# Substitutions in an antibody Fv modelled against an Edaphocola DUF7674 protein

The starting design was an antibody Fv modelled against a largely helical site on a DUF7674 family protein from Edaphocola. All structures, and all gains or losses in binding, were computational estimates rather than measurements.

Target, possibly a single domain: MIHKNEAAIAIIDIMPEAEQDIQTALNKGAFAVVQLFTQKIKQLVADERLAMAEQAMKIMDKIYGQGDHLLKLAVEHTFIFSLRSIAARTKNPCFWGCVPMGLYTAYIHQIYRSNI

Starting design: VH: EVQLVESGAEVKKPGASVKVSCKASGYTFTDHAIHWVRQAPGQRLEWMGWIYPKLDYAKYSQKFQDRVTITRDTSASTAYMELSSLRSEDTAIYYCARAERLRIDSNGRPKSPPLQYWGQGTLVTVSS VL: QSALTQPASVSGSPGQSITISCTGTSSDVGEFNYISWFQQHPGKAPKLMLYDVSKRPSGVSSRFSGSKSGNTASLTISGLQAEDEADYYCSSTDVFRPTVFGGGTKLTVL

Structure prediction before any mutation:
Amino acid sequence: MIHKNEAAIAIIDIMPEAEQDIQTALNKGAFAVVQLFTQKIKQLVADERLAMAEQAMKIMDKIYGQGDHLLKLAVEHTFIFSLRSIAARTKNPCFWGCVPMGLYTAYIHQIYRSNI
Amino acid sequence: EVQLVESGAEVKKPGASVKVSCKASGYTFTDHAIHWVRQAPGQRLEWMGWIYPKLDYAKYSQKFQDRVTITRDTSASTAYMELSSLRSEDTAIYYCARAERLRIDSNGRPKSPPLQYWGQGTLVTVSS
Amino acid sequence: QSALTQPASVSGSPGQSITISCTGTSSDVGEFNYISWFQQHPGKAPKLMLYDVSKRPSGVSSRFSGSKSGNTASLTISGLQAEDEADYYCSSTDVFRPTVFGGGTKLTVL
């Protein structure tokens, strides 16, 4: 089981340009860390950098699968909740094929729970 | 040439503390976690904890968390492990080892080898 | 700390192949178990031989190979040589979680 600090380390390792932003978010808590990572993924998708976005989503999937309760909630309420709006940032119809199964499954469960 | 150089051997009495240093060179010290692993004579390798120097974040094994403190001095590129309330069974060689930065393959698994670079080991002897 | 179980010793003759097993439980270190193998000669720090079950770091001979089936990982050394005589440790780690070591296996080359 991992905590916000380990999540932050993983994000810095794959996105070293975000180091300072992630450190600031870490001081605010797990939701801030995951929300910042969500925003970075959204920007990658908007910039049509889907190969990089896919790698980042694989890290998000590991954070979700191995995270403590607070990290899991943060992923659900920031990234998974936003996943439809993230998908809308690209014209590429293959975006959903880039989403790791664990995150996609959680997204589908969230949709059914919300009766949309 | 990544190198980790540990401090010299120590002899301690029961109840004392020991602080082992691990000086890193050949890479950007703050970019890599440092693990501490010990080995008592004839015994298995035993993970004690790690520190990520950039964030000053340390994590400890449950066995040692009450007695171990892992710190760093970024200006000296040095990590430290301090073990308190020493007992005779703490007689061991204490190693530091560098973790690799996280890299992910197409299947979502790590592609970086863990704990590839080790210090030479520090013998700590606890005797009355 | 959860144990990874290894045989205490194995032996083989030069030129033969030997296999060292490492058995654990799936719940000990979480869902991401990355099996590594370390070689340790007397008085030396451990040397990483395999990681993520079967991946070799640069400079490690192809005589060293690895596999995993269920909760058992295996290190196979082919073309056994005198310098392979050492202690061998399996370890299990997650991408983010602490490392767990096996009890070690002493390999004797006859």
């Amino acid at each position: 089981m991992i905590h916000k600090n380990e999540a932050a380390i993983a994000i810095i390792d794959i996105m070293p340009e975000a180091e300072q932003d992630i450190q600031t978010a870490l001081n605010k808590g797990a939701f801030a860390v995951v929300q910042l990572f969500t925003q970075k993924i959204k920007q990658l998708v908007a910039d049509e950098r889907l190969a990089m976005a896919e790698q980042a989503m694989k890290i998000m999937d590991k954070i979700y699968g191995q995270g403590d309760h607070l990290l899991k909630l943060a992923v659900e309420h920031t990234f998974i909740f936003s996943l439809r709006s993230i998908a809308a940032r690209t014209k590429n119809p293959c975006f959903w094929g880039c989403v790791p199964m664990g995150l996609y499954t959680a997204y589908i469960h969230q949709i059914y729970r919300s009766n949309i | 040439e990544v190198q980790l150089v540990e401090s010299g051997a120590e002899v301690k009495k029961p109840g004392a503390s020991v602080k082992v240093s691990c000086k890193a060179s050949g890479y950007t010290f703050t970019d890599h976690a440092i693990h501490w692993v010990r080995q008592a004579p004839g015994q298995r390798l035993e993970w004690m904890g790690w520190i990520y120097p950039k964030l000053d974040y340390a994590k400890y094994s449950q066995k040692f968390q009450d007695r171990v403190t892992i710190t760093r001095d970024t200006s000296a590129s040095t990590a430290y492990m301090e073990l308190s309330s020493l007992r005779s069974e703490d007689t061991a060689i204490y190693y530091c080892a560098r973790a690799e930065r996280l890299r992910i393959d197409s299947n979502g698994r790590p592609k970086s080898p863990p704990l590839q670079y080790w210090g030479q080991g520090t013998l700590v002897t606890v005797s009355s | 700390q959860s144990a990874l179980t290894q045989p205490a010793s194995v032996s083989g003759s030069p030129g033969q192949s030997i296999t060292i097993s490492c058995t654990g439980t799936s719940s000990d270190v979480g869902e991401f178990n990355y099996i590594s193998w370390f070689q340790q000669h007397p008085g030396k720090a451990p040397k990483l031989m395999l990681y993520d079950v079967s991946k070799r770091p640069s400079g490690v001979s192809s005589r060293f190979s690895g596999s995993k089936s269920g909760n058992t990982a295996s290190l196979t050394i082919s073309g056994l040589q005198a310098e392979d005589e050492a202690d061998y440790y399996c370890s299990s780690t997650d991408v983010f979680r602490p490392t767990v070591f096996g009890g070690g296996t002493k390999l004797t080359v006859l």

Numbering is sequential along each chain, and binder residues are marked VH or VL. CDR-H2 lay against target N5, E6, I9, E19, Q23 and L26, while CDR-H3 reached target D13 and I59. The VL loops met target I2, E6, A10, K62 and Q66. Each variant was made from, and compared with, the best design so far, called the parent.

## 1. VH Y52F and VL E31D

VH Y52, in CDR-H2, rested against target I9, whereas VL E31, in CDR-L1, had no stable contact. The model suggested that the pair hindered recognition. VH F52 still met I9, and VL D31 remained unengaged. Losing the tyrosine hydroxyl may have mattered, but the contacts did not show why.

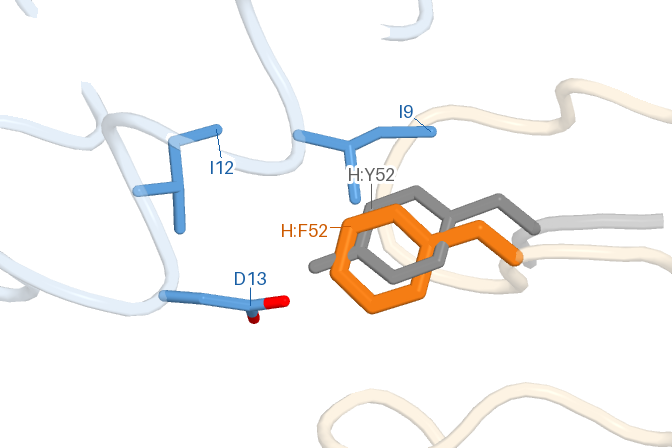
VH Y52F near target I9, I12 and D13, with the old side chain gray, the new one orange and target residues blue. These views use one predicted model apiece and draw its polar contacts as dashes; the text goes by what most predictions agree on, which may be fewer bonds.

## 2. VH R101Y and VL R97F

VH R101, in CDR-H3, formed a salt bridge with target D13, and VL R97, in CDR-L3, grazed target Q66. The substitutions left the predicted hold looser than the parent's. VH Y101 only brushed D13, and VL F97 stayed marginal at Q66. Loss of the charge pair was a plausible cause, although neither substitution was tested alone.

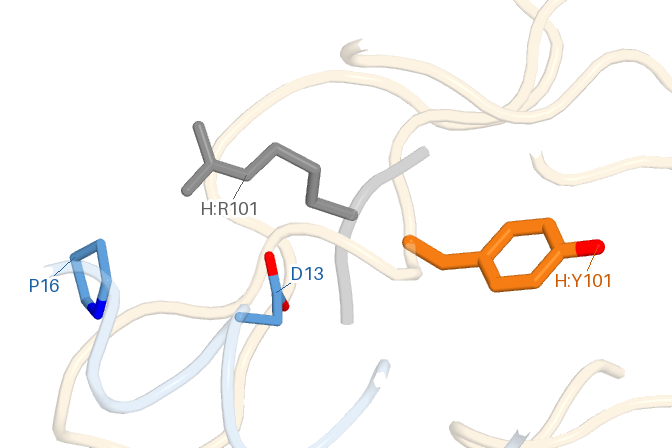
VH R101Y beside target D13 and P16.

## 3. VH A99L

VH A99, at the base of CDR-H3, made no lasting target contact. The variant was classified as affinity-reducing in the prediction. VH L99 gained no contact, and VH L102 lost its packing against target D13, suggesting that the added bulk disturbed the loop.

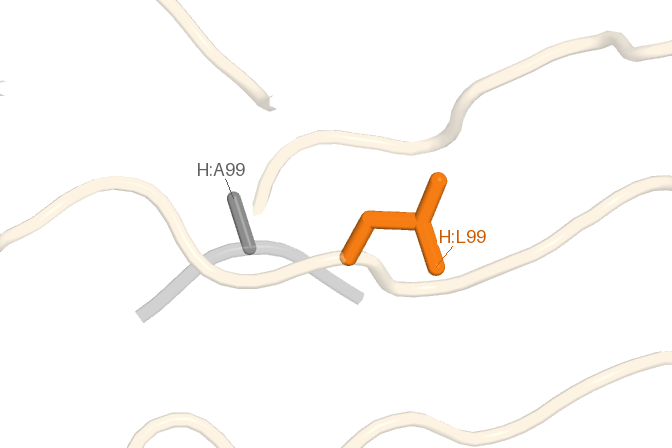
VH A99L, with no target residue close enough to draw.

## 4. VH Y52H and VL R97I

These substitutions replaced the ring against target I9 and the arginine skirting target Q66. Predicted affinity turned out lower. VH H52 kept the I9 contact, and VL I97 reached target E6. A smaller, more polar ring might cover isoleucine less well, but the two effects could not be separated.

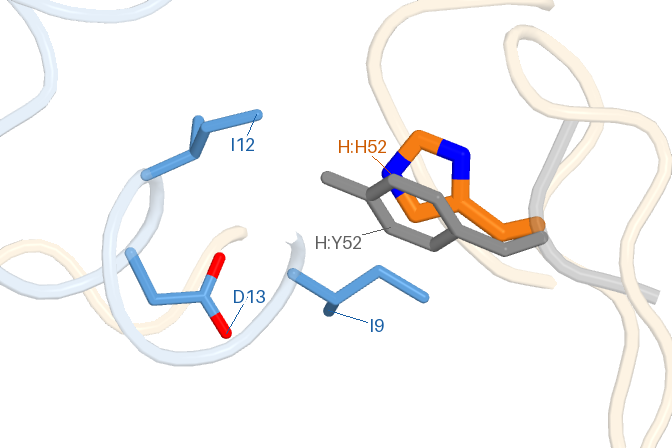
VH Y52H near target I9, I12 and D13.

## 5. VH Y52R and VH S106T

VH Y52 lay against target I9, while VH S106, in CDR-H3, had no regular partner. Modelling suggested that the combination greatly hindered recognition. No reliable binding arrangement emerged. A flexible, charged arginine probably suited the hydrophobic I9 poorly, though threonine may have contributed.

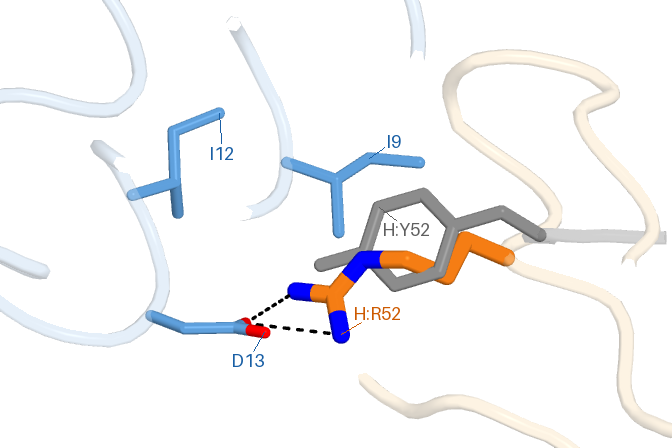
VH Y52R near target I9, I12 and D13.

## 6. VH S106G

Here the unengaged VH S106 alone was replaced. The computed hold was looser than the parent's. VH G106 also made no stable contact, so the contacts left the loss unexplained. Glycine may have made the loop too flexible.

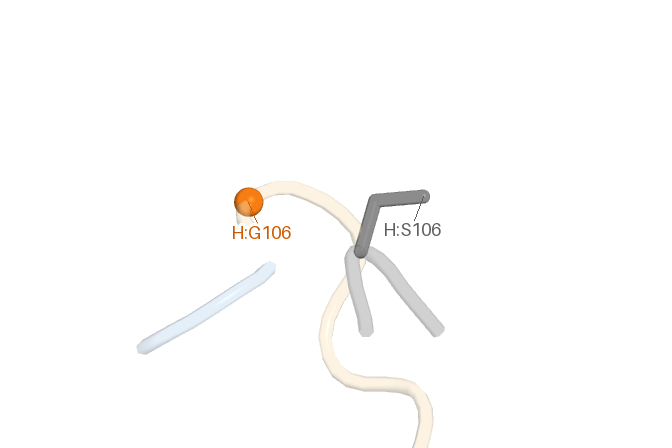
VH S106G, with the old binder laid onto the new pose and no target residue within drawing range.

## 7. VH K59Y and VL F32S

VH K59, in CDR-H2, formed a salt bridge with target E6, and VL F32, in CDR-L1, leaned against target K62. The prediction classed this variant as strongly affinity-reducing. The Fv could not be placed with confidence. Removing the charge pair, the aromatic cover for the lysine's aliphatic stem, or both could have been responsible.

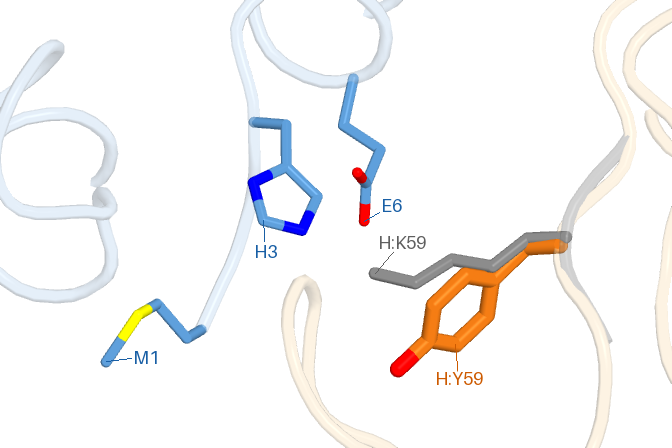
VH K59Y near target M1, H3 and E6, with the variant laid onto the parent's pose.

## 8. VH Y52K

Lysine replaced the VH Y52 ring adjoining target I9. Predicted affinity was far lower, and no dependable pose was found. This single substitution supported the inference that a long cationic side chain cannot stand in for the ring on this hydrophobic patch.

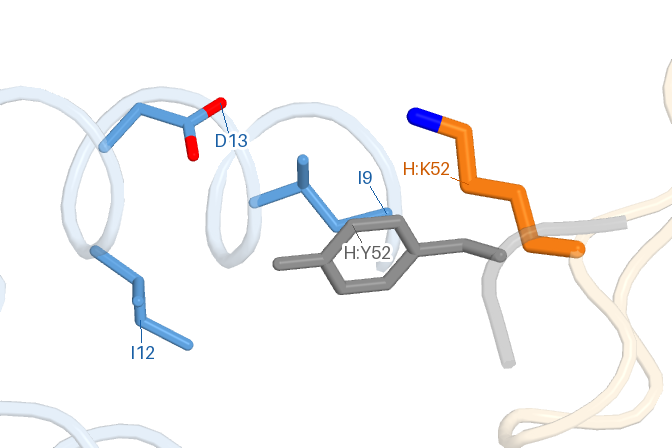
VH Y52K near target I9, I12 and D13.

## 9. VH L102D and VL F96L

VH L102, in CDR-H3, lay against target D13 and hydrogen-bonded to it through the backbone. VL F96, in CDR-L3, spanned target I2, E6, A10, K62 and Q66. The model indicated severely impaired recognition and gave no trustworthy pose. Aspartate could have repelled D13, and leucine could have underfilled the broad site occupied by phenylalanine.

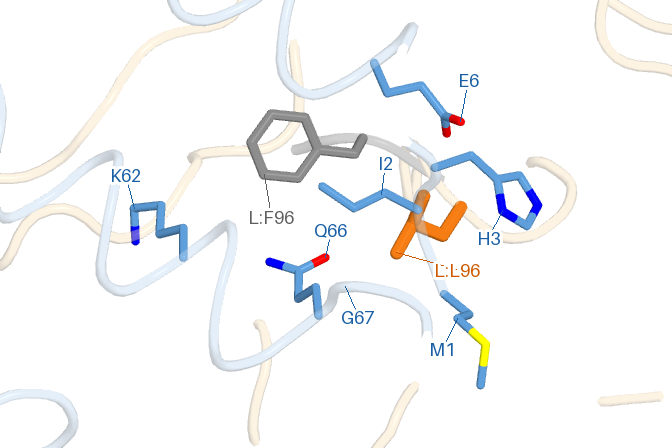
VL F96L among target M1, I2, H3, E6, K62, Q66 and G67, with the variant laid onto the parent's pose.

## 10. VH L55R

VH L55, in CDR-H2, nestled among target I9, Q23 and L26. Arginine left the predicted hold much looser. The binding position became uncertain, probably because a charged group fitted poorly into this largely nonpolar site.

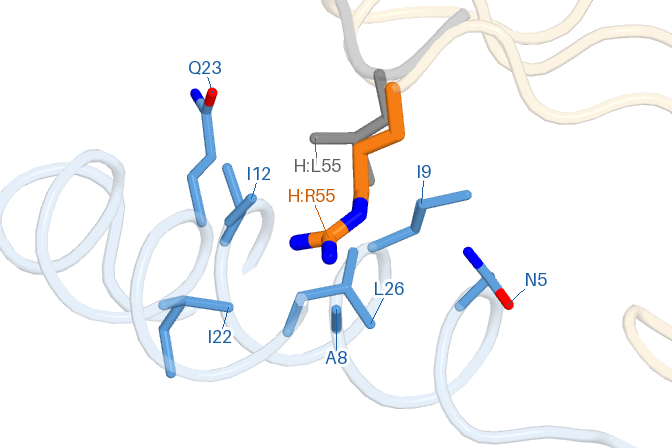
VH L55R near target N5, A8, I9, I12, I22, Q23 and L26, with the variant laid onto the parent's pose.

## 11. VL R97G

VL R97 made only glancing contact with target Q66. Its replacement was classified as strongly affinity-enhancing in the prediction, and the variant became the parent. VL G97 had no stable contact itself. However, VH I104 gained a backbone-to-backbone hydrogen bond with target D13, and VH S106 settled against target A51 and M52.

The benefit therefore appeared indirect: glycine's small size or backbone freedom may have let the loops seat better. The earlier phenylalanine and isoleucine offered neither property, although both had accompanied other substitutions.

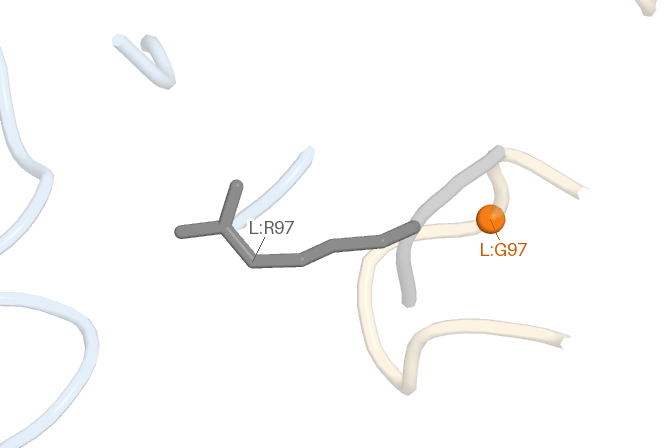
VL R97G, with the old binder laid onto the new pose and no target residue near enough to show.

## 12. VH Y52F and VH L102F

In the new parent, VH Y52 both touched target I9 and hydrogen-bonded to target E19, while VH L102 still engaged target D13. Computed affinity following the substitutions was far lower. VH F102 retained the D13 contacts, and VH F52 kept I9 but lost the bond to E19. The missing hydroxyl was a likely contributor, though extra bulk at VH 102 could not be excluded.

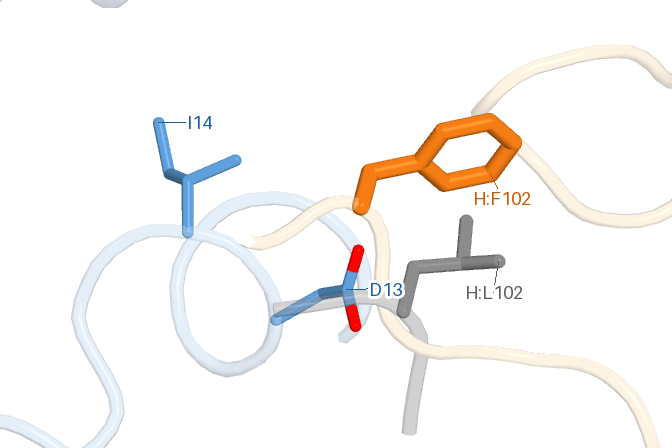
VH L102F beside target D13 and I14.

## 13. VH R109I

VH R109, in CDR-H3, had no persistent target contact. The model suggested that isoleucine greatly hindered recognition. The pose shifted, with VH I109 brushing target K58. VH I104 met target Q55, VH P110 met I59, and the VH N107 backbone hydrogen-bonded to K58.

Meanwhile, VH K54 lost its packing against target Q23, as did VH K59 against E6. These losses apparently outweighed both the new contacts and the relief of a like-charge approach between VH D31 and target E19.

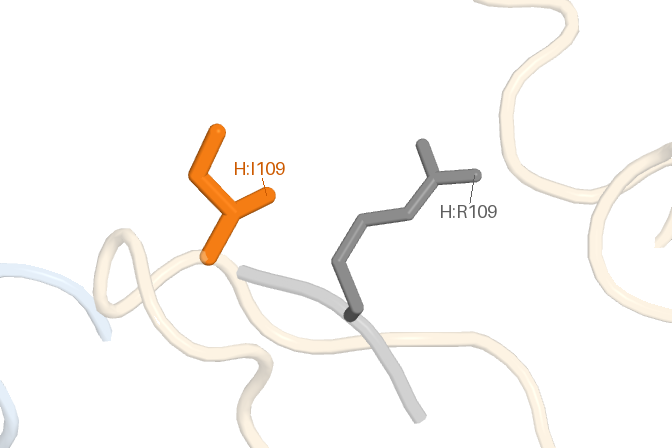
VH R109I, with the old binder laid onto the new pose and no target residue close enough to draw.

## 14. VL E31D and VL V95L

In the parent, VL E31 formed a salt bridge with target K58, and VL V95, in CDR-L3, touched target K62. The pair left the predicted hold tighter and was retained. VL L95 lay against target A10 and I59, while the shorter VL D31 only grazed K58 and K62. The K58 salt bridge disappeared, as did one between VH R101 and target E19. Added hydrophobic packing plausibly compensated, but neither substitution was isolated.

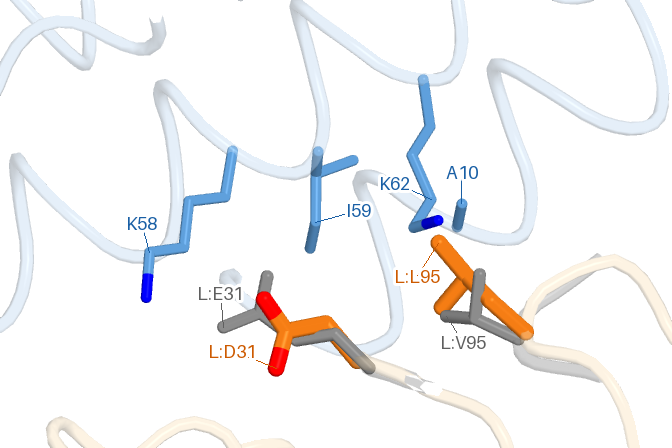
VL V95L and VL E31D near target A10, K58, I59 and K62.

## Final design and target preferences

The best design was variant 14, carrying VL E31D, V95L and R97G with VH unchanged. It was predicted to bind far better than the start, with a confidently modelled interface.

Final design: VH: EVQLVESGAEVKKPGASVKVSCKASGYTFTDHAIHWVRQAPGQRLEWMGWIYPKLDYAKYSQKFQDRVTITRDTSASTAYMELSSLRSEDTAIYYCARAERLRIDSNGRPKSPPLQYWGQGTLVTVSS VL: QSALTQPASVSGSPGQSITISCTGTSSDVGDFNYISWFQQHPGKAPKLMLYDVSKRPSGVSSRFSGSKSGNTASLTISGLQAEDEADYYCSSTDLFGPTVFGGGTKLTVL

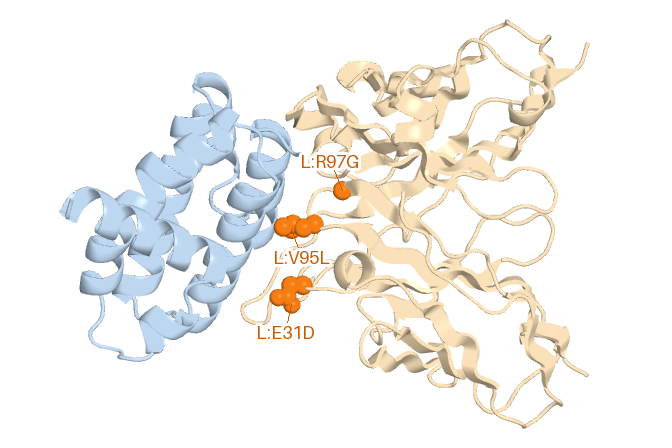
The final complex, with the target pale blue, the binder pale orange and side chains differing from the start shown as orange spheres.

The predictions favored nonpolar cover for the target's hydrophobic patches. VH W50, Y52 and L55 covered target I9, VL L95 met A10 and I59, and the rings of VL F32 and F96 lay against K62, with F96 extending to I2 and E6. Polar partners complemented the target's acidic residues: VH Y57 and K59 for E6, Y52 and K54 for E19, and R101 and the backbone of VH 102–104 for D13.

The predictions also favored glycine at VL 97 and keeping VH A99, S106 and R109, showing that residues with little direct contact could matter. They argued against positive charge at VH 52 or 55 and, less conclusively because the substitutions were paired, against removing the VH Y52 hydroxyl, the charges facing target E6 and D13, or the VL aromatic rings.